# Side-chain replacements in a minibinder against a YlbF family regulator

Target, a YlbF family regulator from unclassified Ruminococcus: MDIIKMTRELGKAIQQDERYVAYNLAKTANDNDTELQTLISDFDKKRVTLNEEVCKEDKNTDIIKALDDDIKDLYGRIMSNPNMVIFNGAKNSLEQLISEVNQIITMCANGEDPDTCEVSHGCSGSCSTCGGCH

Starting minibinder, 68 residues: MSKLEQVFPYMALLLAIEAAPDDEAREAAERVFEELVREARRRGKHGQRRLLREFARIALEVRRIRRQ

Predicted complex (target, then binder):
């Protein structure tokens, strides 16, 4: 039994999985959403301008506050866009699948029973207490 | 899809750093953010890592200005 061959078959199965397909469809829908891409472009322009002002020795705090307010408004509009919502959900679902696969592989390498080892949710379930939060 | 779009889900964490009510909350959010930066590095996403660091620096400066 060739472990690497089996792993390549797992990769093929992942690419046929509905979560992978949904993620890539959502990514394409995001790229084709002209309104969303305009909001993202506006956000990026204001981000660049804000970074430039923050880096000045004689920075203008009123300008910084105004740009920060604009950026927060644009961020809210971007994140509420239906295509962005779908993309984030699909991304999370695919990431959960990959996390589960990785946990099983790691637990088996540590001697746990492949048929009964239990996976846990990653950070997706309770991020306030997990991961980089150490 | 731009690198900016890929980091948008993490912007909520940067807003939490900016708005944190005390140093304990800020430090907790910063620790989560640093793990994201390490993950971007492990994946070879150097552009994404650089963008995340820029956002963090801006968030901390905005926090300083608004709390004056």
């Amino acid at each position: 039994m060739d472990i690497i061959k089996m792993t390549r078959e797992l990769g093929k199965a992942i690419q046929q999985d509905e979560r992978y397909v949904a993620y890539n469809l959502a990514k394409t829908a995001n790229d084709n959403d002209t309104e969303l891409q305009t909001l993202i472009s506006d956000f990026d322009k204001k981000r660049v301008t804000l970074n430039e002002e923050v880096c000045k020795e004689d920075k203008n705090t009123d300008i910084i506050k105004a740009l920060d307010d604009d950026i927060k408004d644009l961020y809210g509009r971007i994140m509420s866009n239906p295509n962005m919502v779908i993309f984030n959900g699909a991304k999370n679902s695919l990431e959960q699948l990959i996390s589960e696969v990785n946990q099983i592989i790691t637990m088996c390498a540590n001697g746990e029973d492949p048929d009964t080892c239990e996976v846990s949710h990653g950070c997706s379930g309770s991020c306030s207490t997990c991961g980089g939060c150490h | 899809m731009s690198k900016l779009e890929q980091v948008f889900p993490y912007m909520a964490l940067l807003l939490a750093i900016e708005a944190a009510p005390d140093d304990e909350a800020r430090e907790a959010a910063e620790r989560v953010f640093e793990e994201l930066v390490r993950e971007a590095r492990r994946r070879g996403k150097h552009g994404q890592r650089r963008l995340l660091r820029e956002f963090a620096r801006i968030a901390l400066e905005v926090r300083r200005i608004r709390r004056q």

The site was almost entirely helical. Binder helix 1 lay against a hydrophobic patch including target I40, F43 and Y75, while helix 3 ran past target R47, L50 and V54 toward D68 and D69. Nothing was measured in a laboratory; all structures and effects on binding were computed.

## Polar contacts and the rim

Round 1 tested E18K+R57K. Binder E18 had formed a salt bridge with target K72, near target D68, and binder R57 had hydrogen-bonded to target N51. The variant's affinity was estimated to be far lower than that of the running best, the starting design. It could not be placed reliably; positive K18 facing target K72 may have contributed.

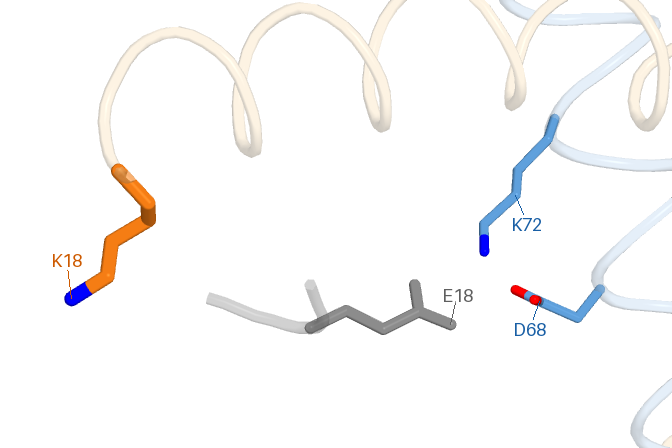
E18K beside target D68 and K72, with the old side chain gray, the new one orange and target residues blue. Here and below, any dashes link polar atoms that lie close in one sampled model; only those that persist from model to model count as bonds in the text.

In round 2, E35Y+E61Q replaced glutamates that had grazed target G132 and rested against target V54, respectively. It yielded a binder predicted to grip much less firmly than the running best. No dependable arrangement emerged to explain why.

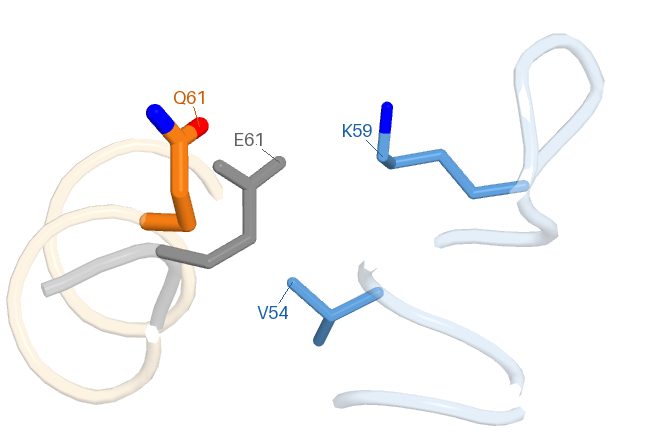
E61Q with target V54 and K59.

Round 3, Y10D+A12F, changed two lightly engaged residues: binder Y10 had brushed target K91 and E95, and binder A12 target Y75. Predicted binding was severely impaired, and the binder's position became uncertain. An acid near target E95, or crowding by the new ring, could have been responsible.

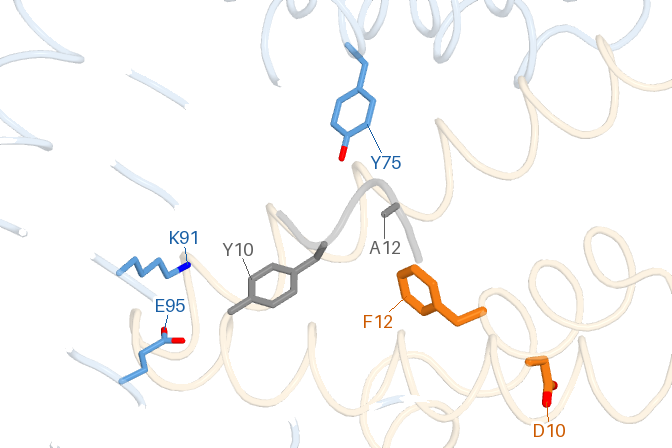
Y10D+A12F with target Y75, K91 and E95.

Round 4 introduced L51I+E61D, where the leucine had skimmed target R47 and the glutamate had met target V54. Modelled affinity fell sharply, with no trustworthy complex. Both replacements of binder E61 had accompanied large losses, suggesting that its length and charge mattered, though neither was tested alone.

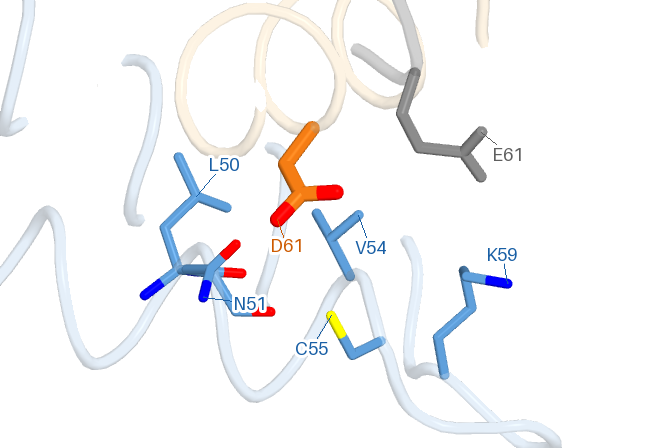
E61D with target L50, N51, V54, C55 and K59.

## Hydrophobic patches under helices 1 and 3

Round 5 tested E5F+I65K. Binder E5 had hydrogen-bonded to target Q37 and touched I40, near D31; binder I65 had lain against target T61, I64 and K65. The predicted effect on binding was a large reduction. The new contacts were unresolved, but lysine probably suited this nonpolar contact poorly, especially beside target K65.

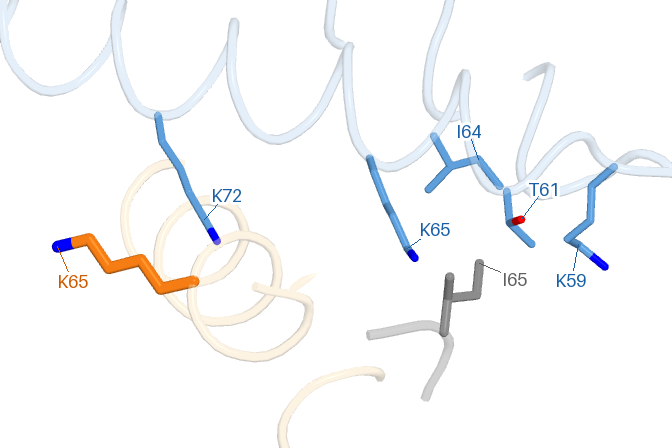
I65K with target K59, T61, I64 and K65.

In round 6, F8Y+E35Q altered a ring nestled among target I40, F43, Y75, I78, M79 and M84, and the glutamate near target G132. The computed outcome was a loss. Binder Y8 kept only target M79 and M84, and binder Q35 made no lasting contact. The added hydroxyl may have been awkward in this oily pocket.

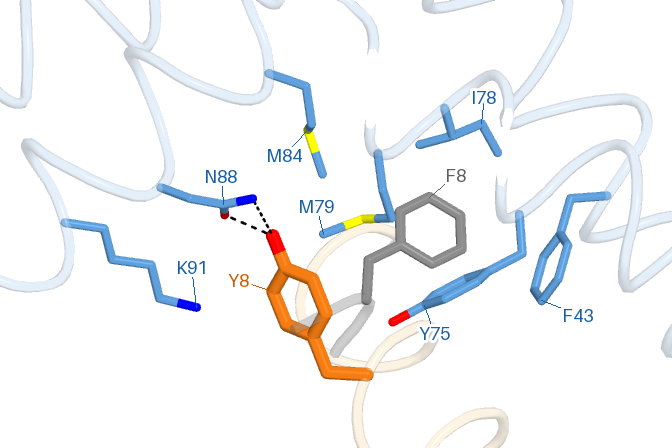
F8Y with target F43, Y75, I78, M79 and M84.

Round 7 tested K45Q+I58L. Binder K45, in a loop, had no steady partner on the target, whereas binder I58 had touched target L50 and N51. Affinity was estimated to be higher, and the variant became the running best. Binder Q45 stayed unengaged, while L58 kept both contacts and reached target V54. The binder shifted: its K3 met target I40 and formed a salt bridge with D44, while its L4 and F8 left target F43. Leucine, branching farther from the backbone, may have suited the helix and surface better, although the two replacements were not separated.

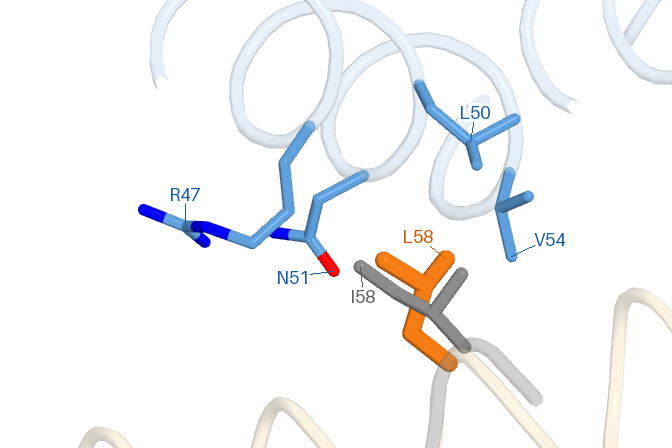
I58L with target R47, L50, N51 and V54.

Round 8 applied L4V+I65E to this design, in which binder L4 met target I40, M84 and F87, and binder I65 met target K59, T61 and I64. The resulting binder was expected to grip far less firmly. It had no reliable placement; shortening one hydrophobic side chain and charging another plausibly loosened both ends of the interface.

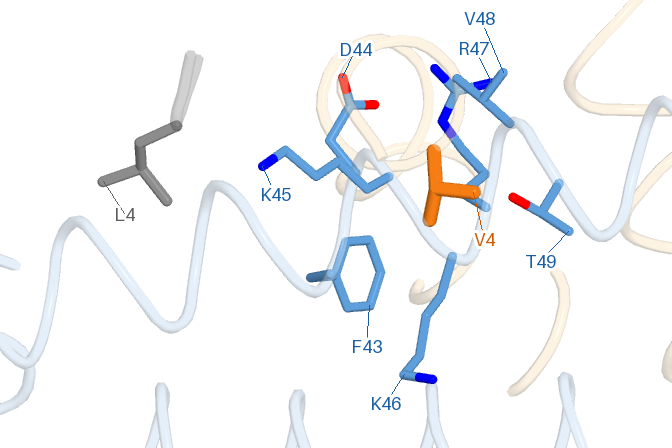
L4V with target F43, D44 and R47.

In round 9, V7E+E18N replaced a valine lying against target F43 and D44 and a glutamate that now only grazed target K72. Modelled binding was greatly impaired. Binder E7 sat near the like charge of target D44, binder K3 lost its packing against target I40 and D44, and binder N18 merely brushed target D68 and K72. Repulsion at position 7 was a likely contributor.

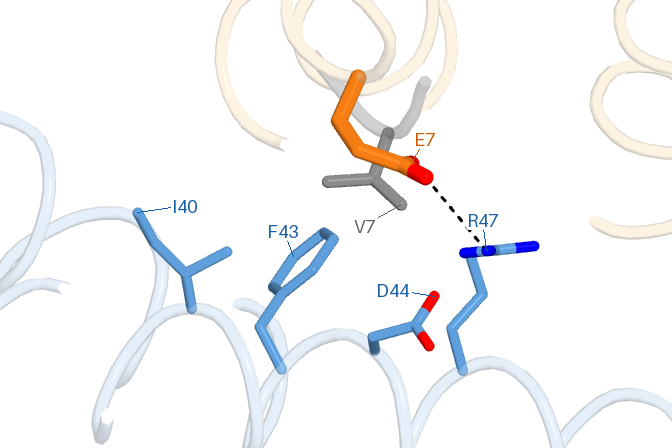
V7E with target I40, F43, D44 and R47.

## The helix 3 face and its neighbours

Round 10 combined E18K+F55R, at residues that had lightly touched target K72 and leaned on target R47, respectively. Predicted affinity fell steeply, leaving no credible arrangement. Each replacement put a positive charge near a positive target residue, so either could have caused repulsion.

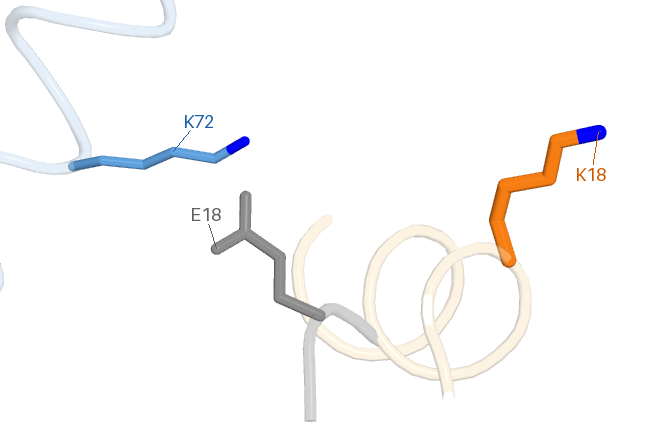
E18K with target K72.

Round 11 tested L58Y+I65L. Binder L58 had covered target L50, N51 and V54, and binder I65 target K59, T61 and I64. Judged against the running best, the computed effect was a large reduction in binding. Binder Y58 kept target L50 but turned to hydrogen-bond with D68, and binder L65 lost target K59. The binder moved, breaking its K3 salt bridge. The tyrosine hydroxyl may have favored a poorer alignment, though I65L could also have been responsible.

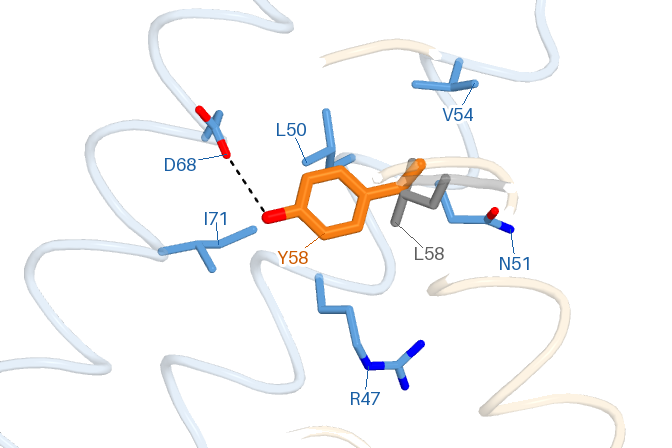
L58Y with target L50, N51, V54 and D68.

In round 12, V7T+R66P changed the valine on target F43 and D44, and an arginine that had formed salt bridges with target D68 and D69 and a hydrogen bond to the K65 backbone. The predicted outcome was a heavy loss, with no settled binding position. Proline cannot supply those bonds and may have distorted the helix end, while threonine made position 7 more polar.

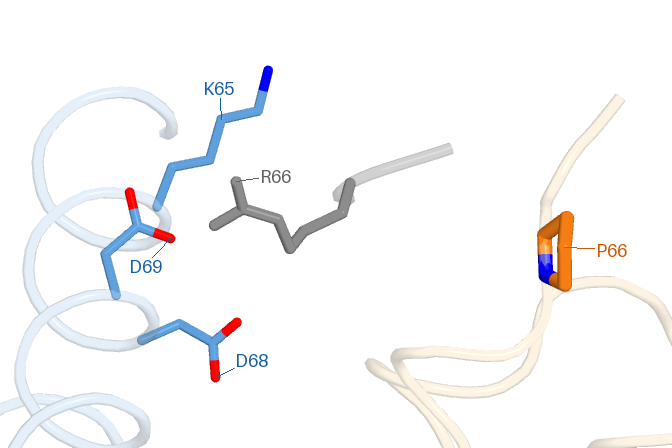
R66P with target K65, D68 and D69.

Round 13, L58I+V62A, reverted the leucine on target L50, N51 and V54 and trimmed a valine on target L50 and D68. Affinity was estimated to be lower than that of the running best. Binder I58 lost target V54, and binder A62 lost target L50. The binder shifted, trading contacts of its K3 for contacts of its M1. Thinner packing along helix 3 was a plausible cause.

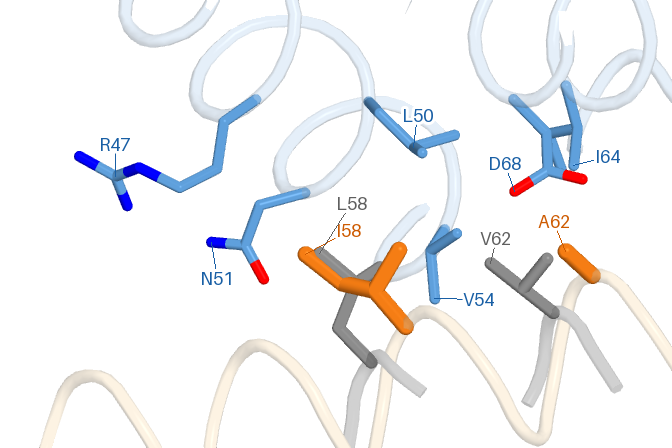
L58I+V62A with target L50, N51, V54 and D68.

Round 14 tested L14V+L58F; the first leucine had grazed target I71, and the second had spanned target L50, N51 and V54. This yielded a binder predicted to grip about as firmly, and it was not carried forward. In a shifted complex, binder V14 had no steady contact and F58 kept only target L50, while binder M1 gained target N30 and binder L15 target K72. Contact between position 58 and target V54 therefore appeared dispensable.

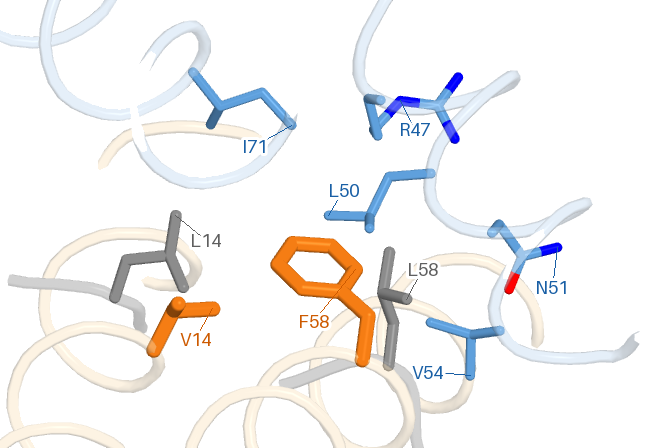
L14V+L58F with target L50, N51, V54 and I71.

## Helix 1 across target R47, I71 and Y75

In round 15, L15R+F33L replaced a leucine resting on target Y75 and a helix 2 phenylalanine with no steady target contact. Predicted binding was greatly improved, and this became the running best. Binder R15 still lay against target Y75, and binder L33 stayed unengaged. Elsewhere, binder Q6 gained a hydrogen bond to target R47, binder V7 exchanged target D44 for Y75, and binder Y10 reached target I71, while binder K3 lost its salt bridge. Arginine can lie favorably against an aromatic ring, and L33 may have altered the binder's internal packing; neither could be credited alone.

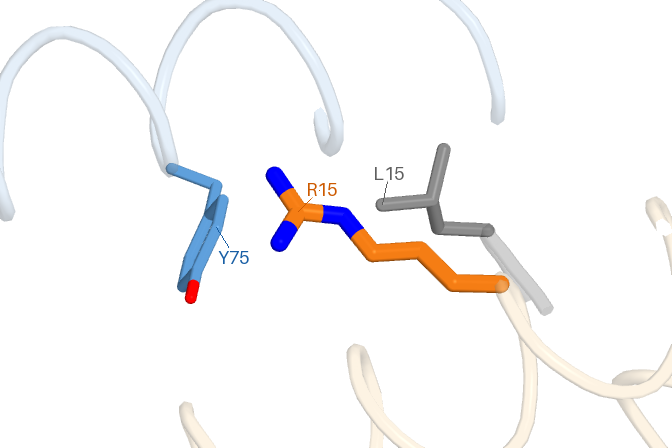
L15R with target Y75.

Round 16 introduced Q6K+R64E, replacing the glutamine bonded to target R47 and an arginine with no lasting target contact. Computed affinity fell sharply. Binder K6 sat near positive target R47, binder E64 remained unengaged, and binder F8 gained target M79. Exchanging a hydrogen bond for repulsion was the likeliest explanation.

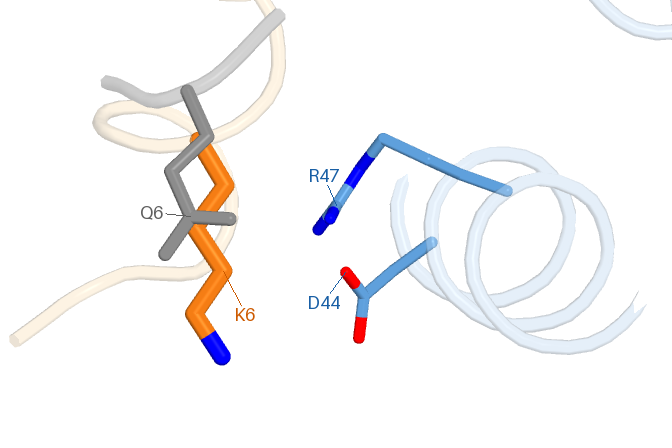
Q6K with target D44 and R47.

Round 17 tested Y10F+A56V. Binder Y10 had been seated against target F43, R47 and I71, while binder A56 had no steady target contact. The modelled effect was roughly neutral, so the running best was retained. Binder F10 kept the same partners and V56 found none, although binder L14 lost target K72. The ring at position 10 seemed to matter more than its hydroxyl.

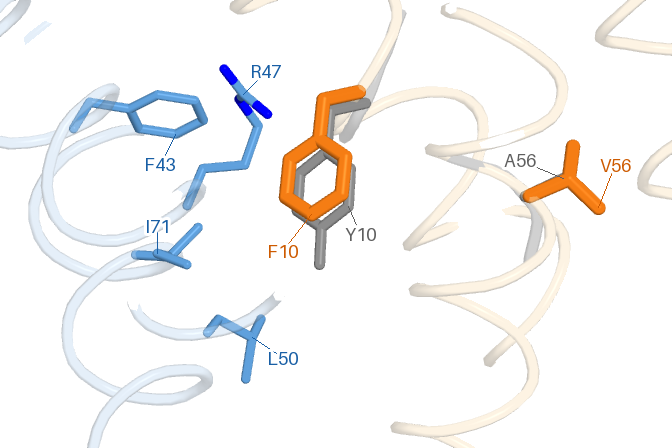
Y10F+A56V with target F43, R47, L50 and I71.

In round 18, Y10S+E18V removed that ring from target F43, R47 and I71, along with a glutamate that had regained its salt bridge to target K72. The predicted outcome was a large loss. The binder could not be placed with confidence, plausibly because both aromatic packing and a charge pair were gone.

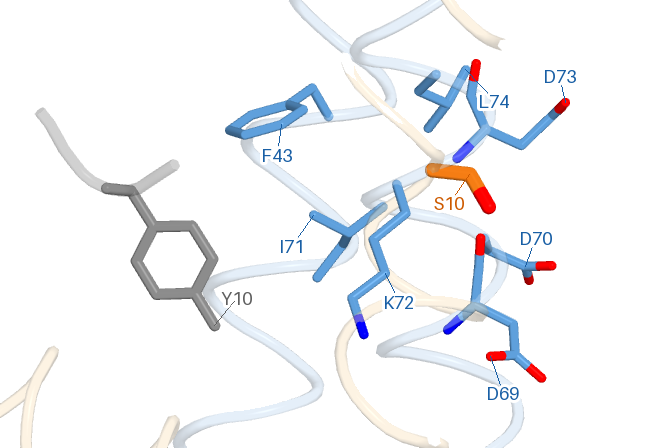
Y10S with target F43, I71 and K72.

## The overall best design and the target's preferences

The overall best design came from round 15 and carried L15R+F33L+K45Q+I58L. It was predicted to bind far better than the start, with a confidently modelled interface.

Final sequence: MSKLEQVFPYMALLRAIEAAPDDEAREAAERVLEELVREARRRGQHGQRRLLREFARLALEVRRIRRQ

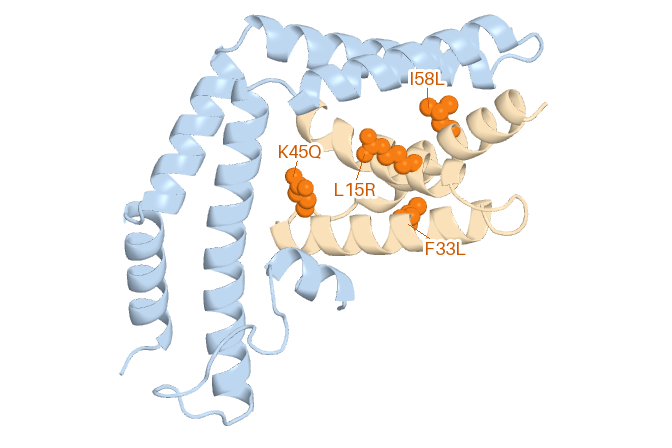
The final complex, with the target pale blue, the binder pale orange and side chains that differ from the start as orange spheres.

The predictions favored two hydrophobic helical faces bordered by matched polar groups, although paired replacements left each position's role an inference. On binder helix 1, they favored nonpolar residues at 4, 7 and 11 over target I40, F43, Y75 and M84, and tyrosine or phenylalanine at 10. Around these, the best design had neutral Q6 bonding to target R47, R15 against target Y75, and E18 paired with target K72.

On binder helix 3, they favored F55 against target R47, leucine or possibly phenylalanine at 58 and valine at 62 over target L50, E61 beside target V54, I65 against target T61 and I64, and R66 paired with target D68 and D69. Disfavored variants put like charges beside target D44, R47 or K72, charged binder position 65, added a ring hydroxyl at 8 or 58, shrank the side chain at 4, 10 or 62, or placed proline at 66.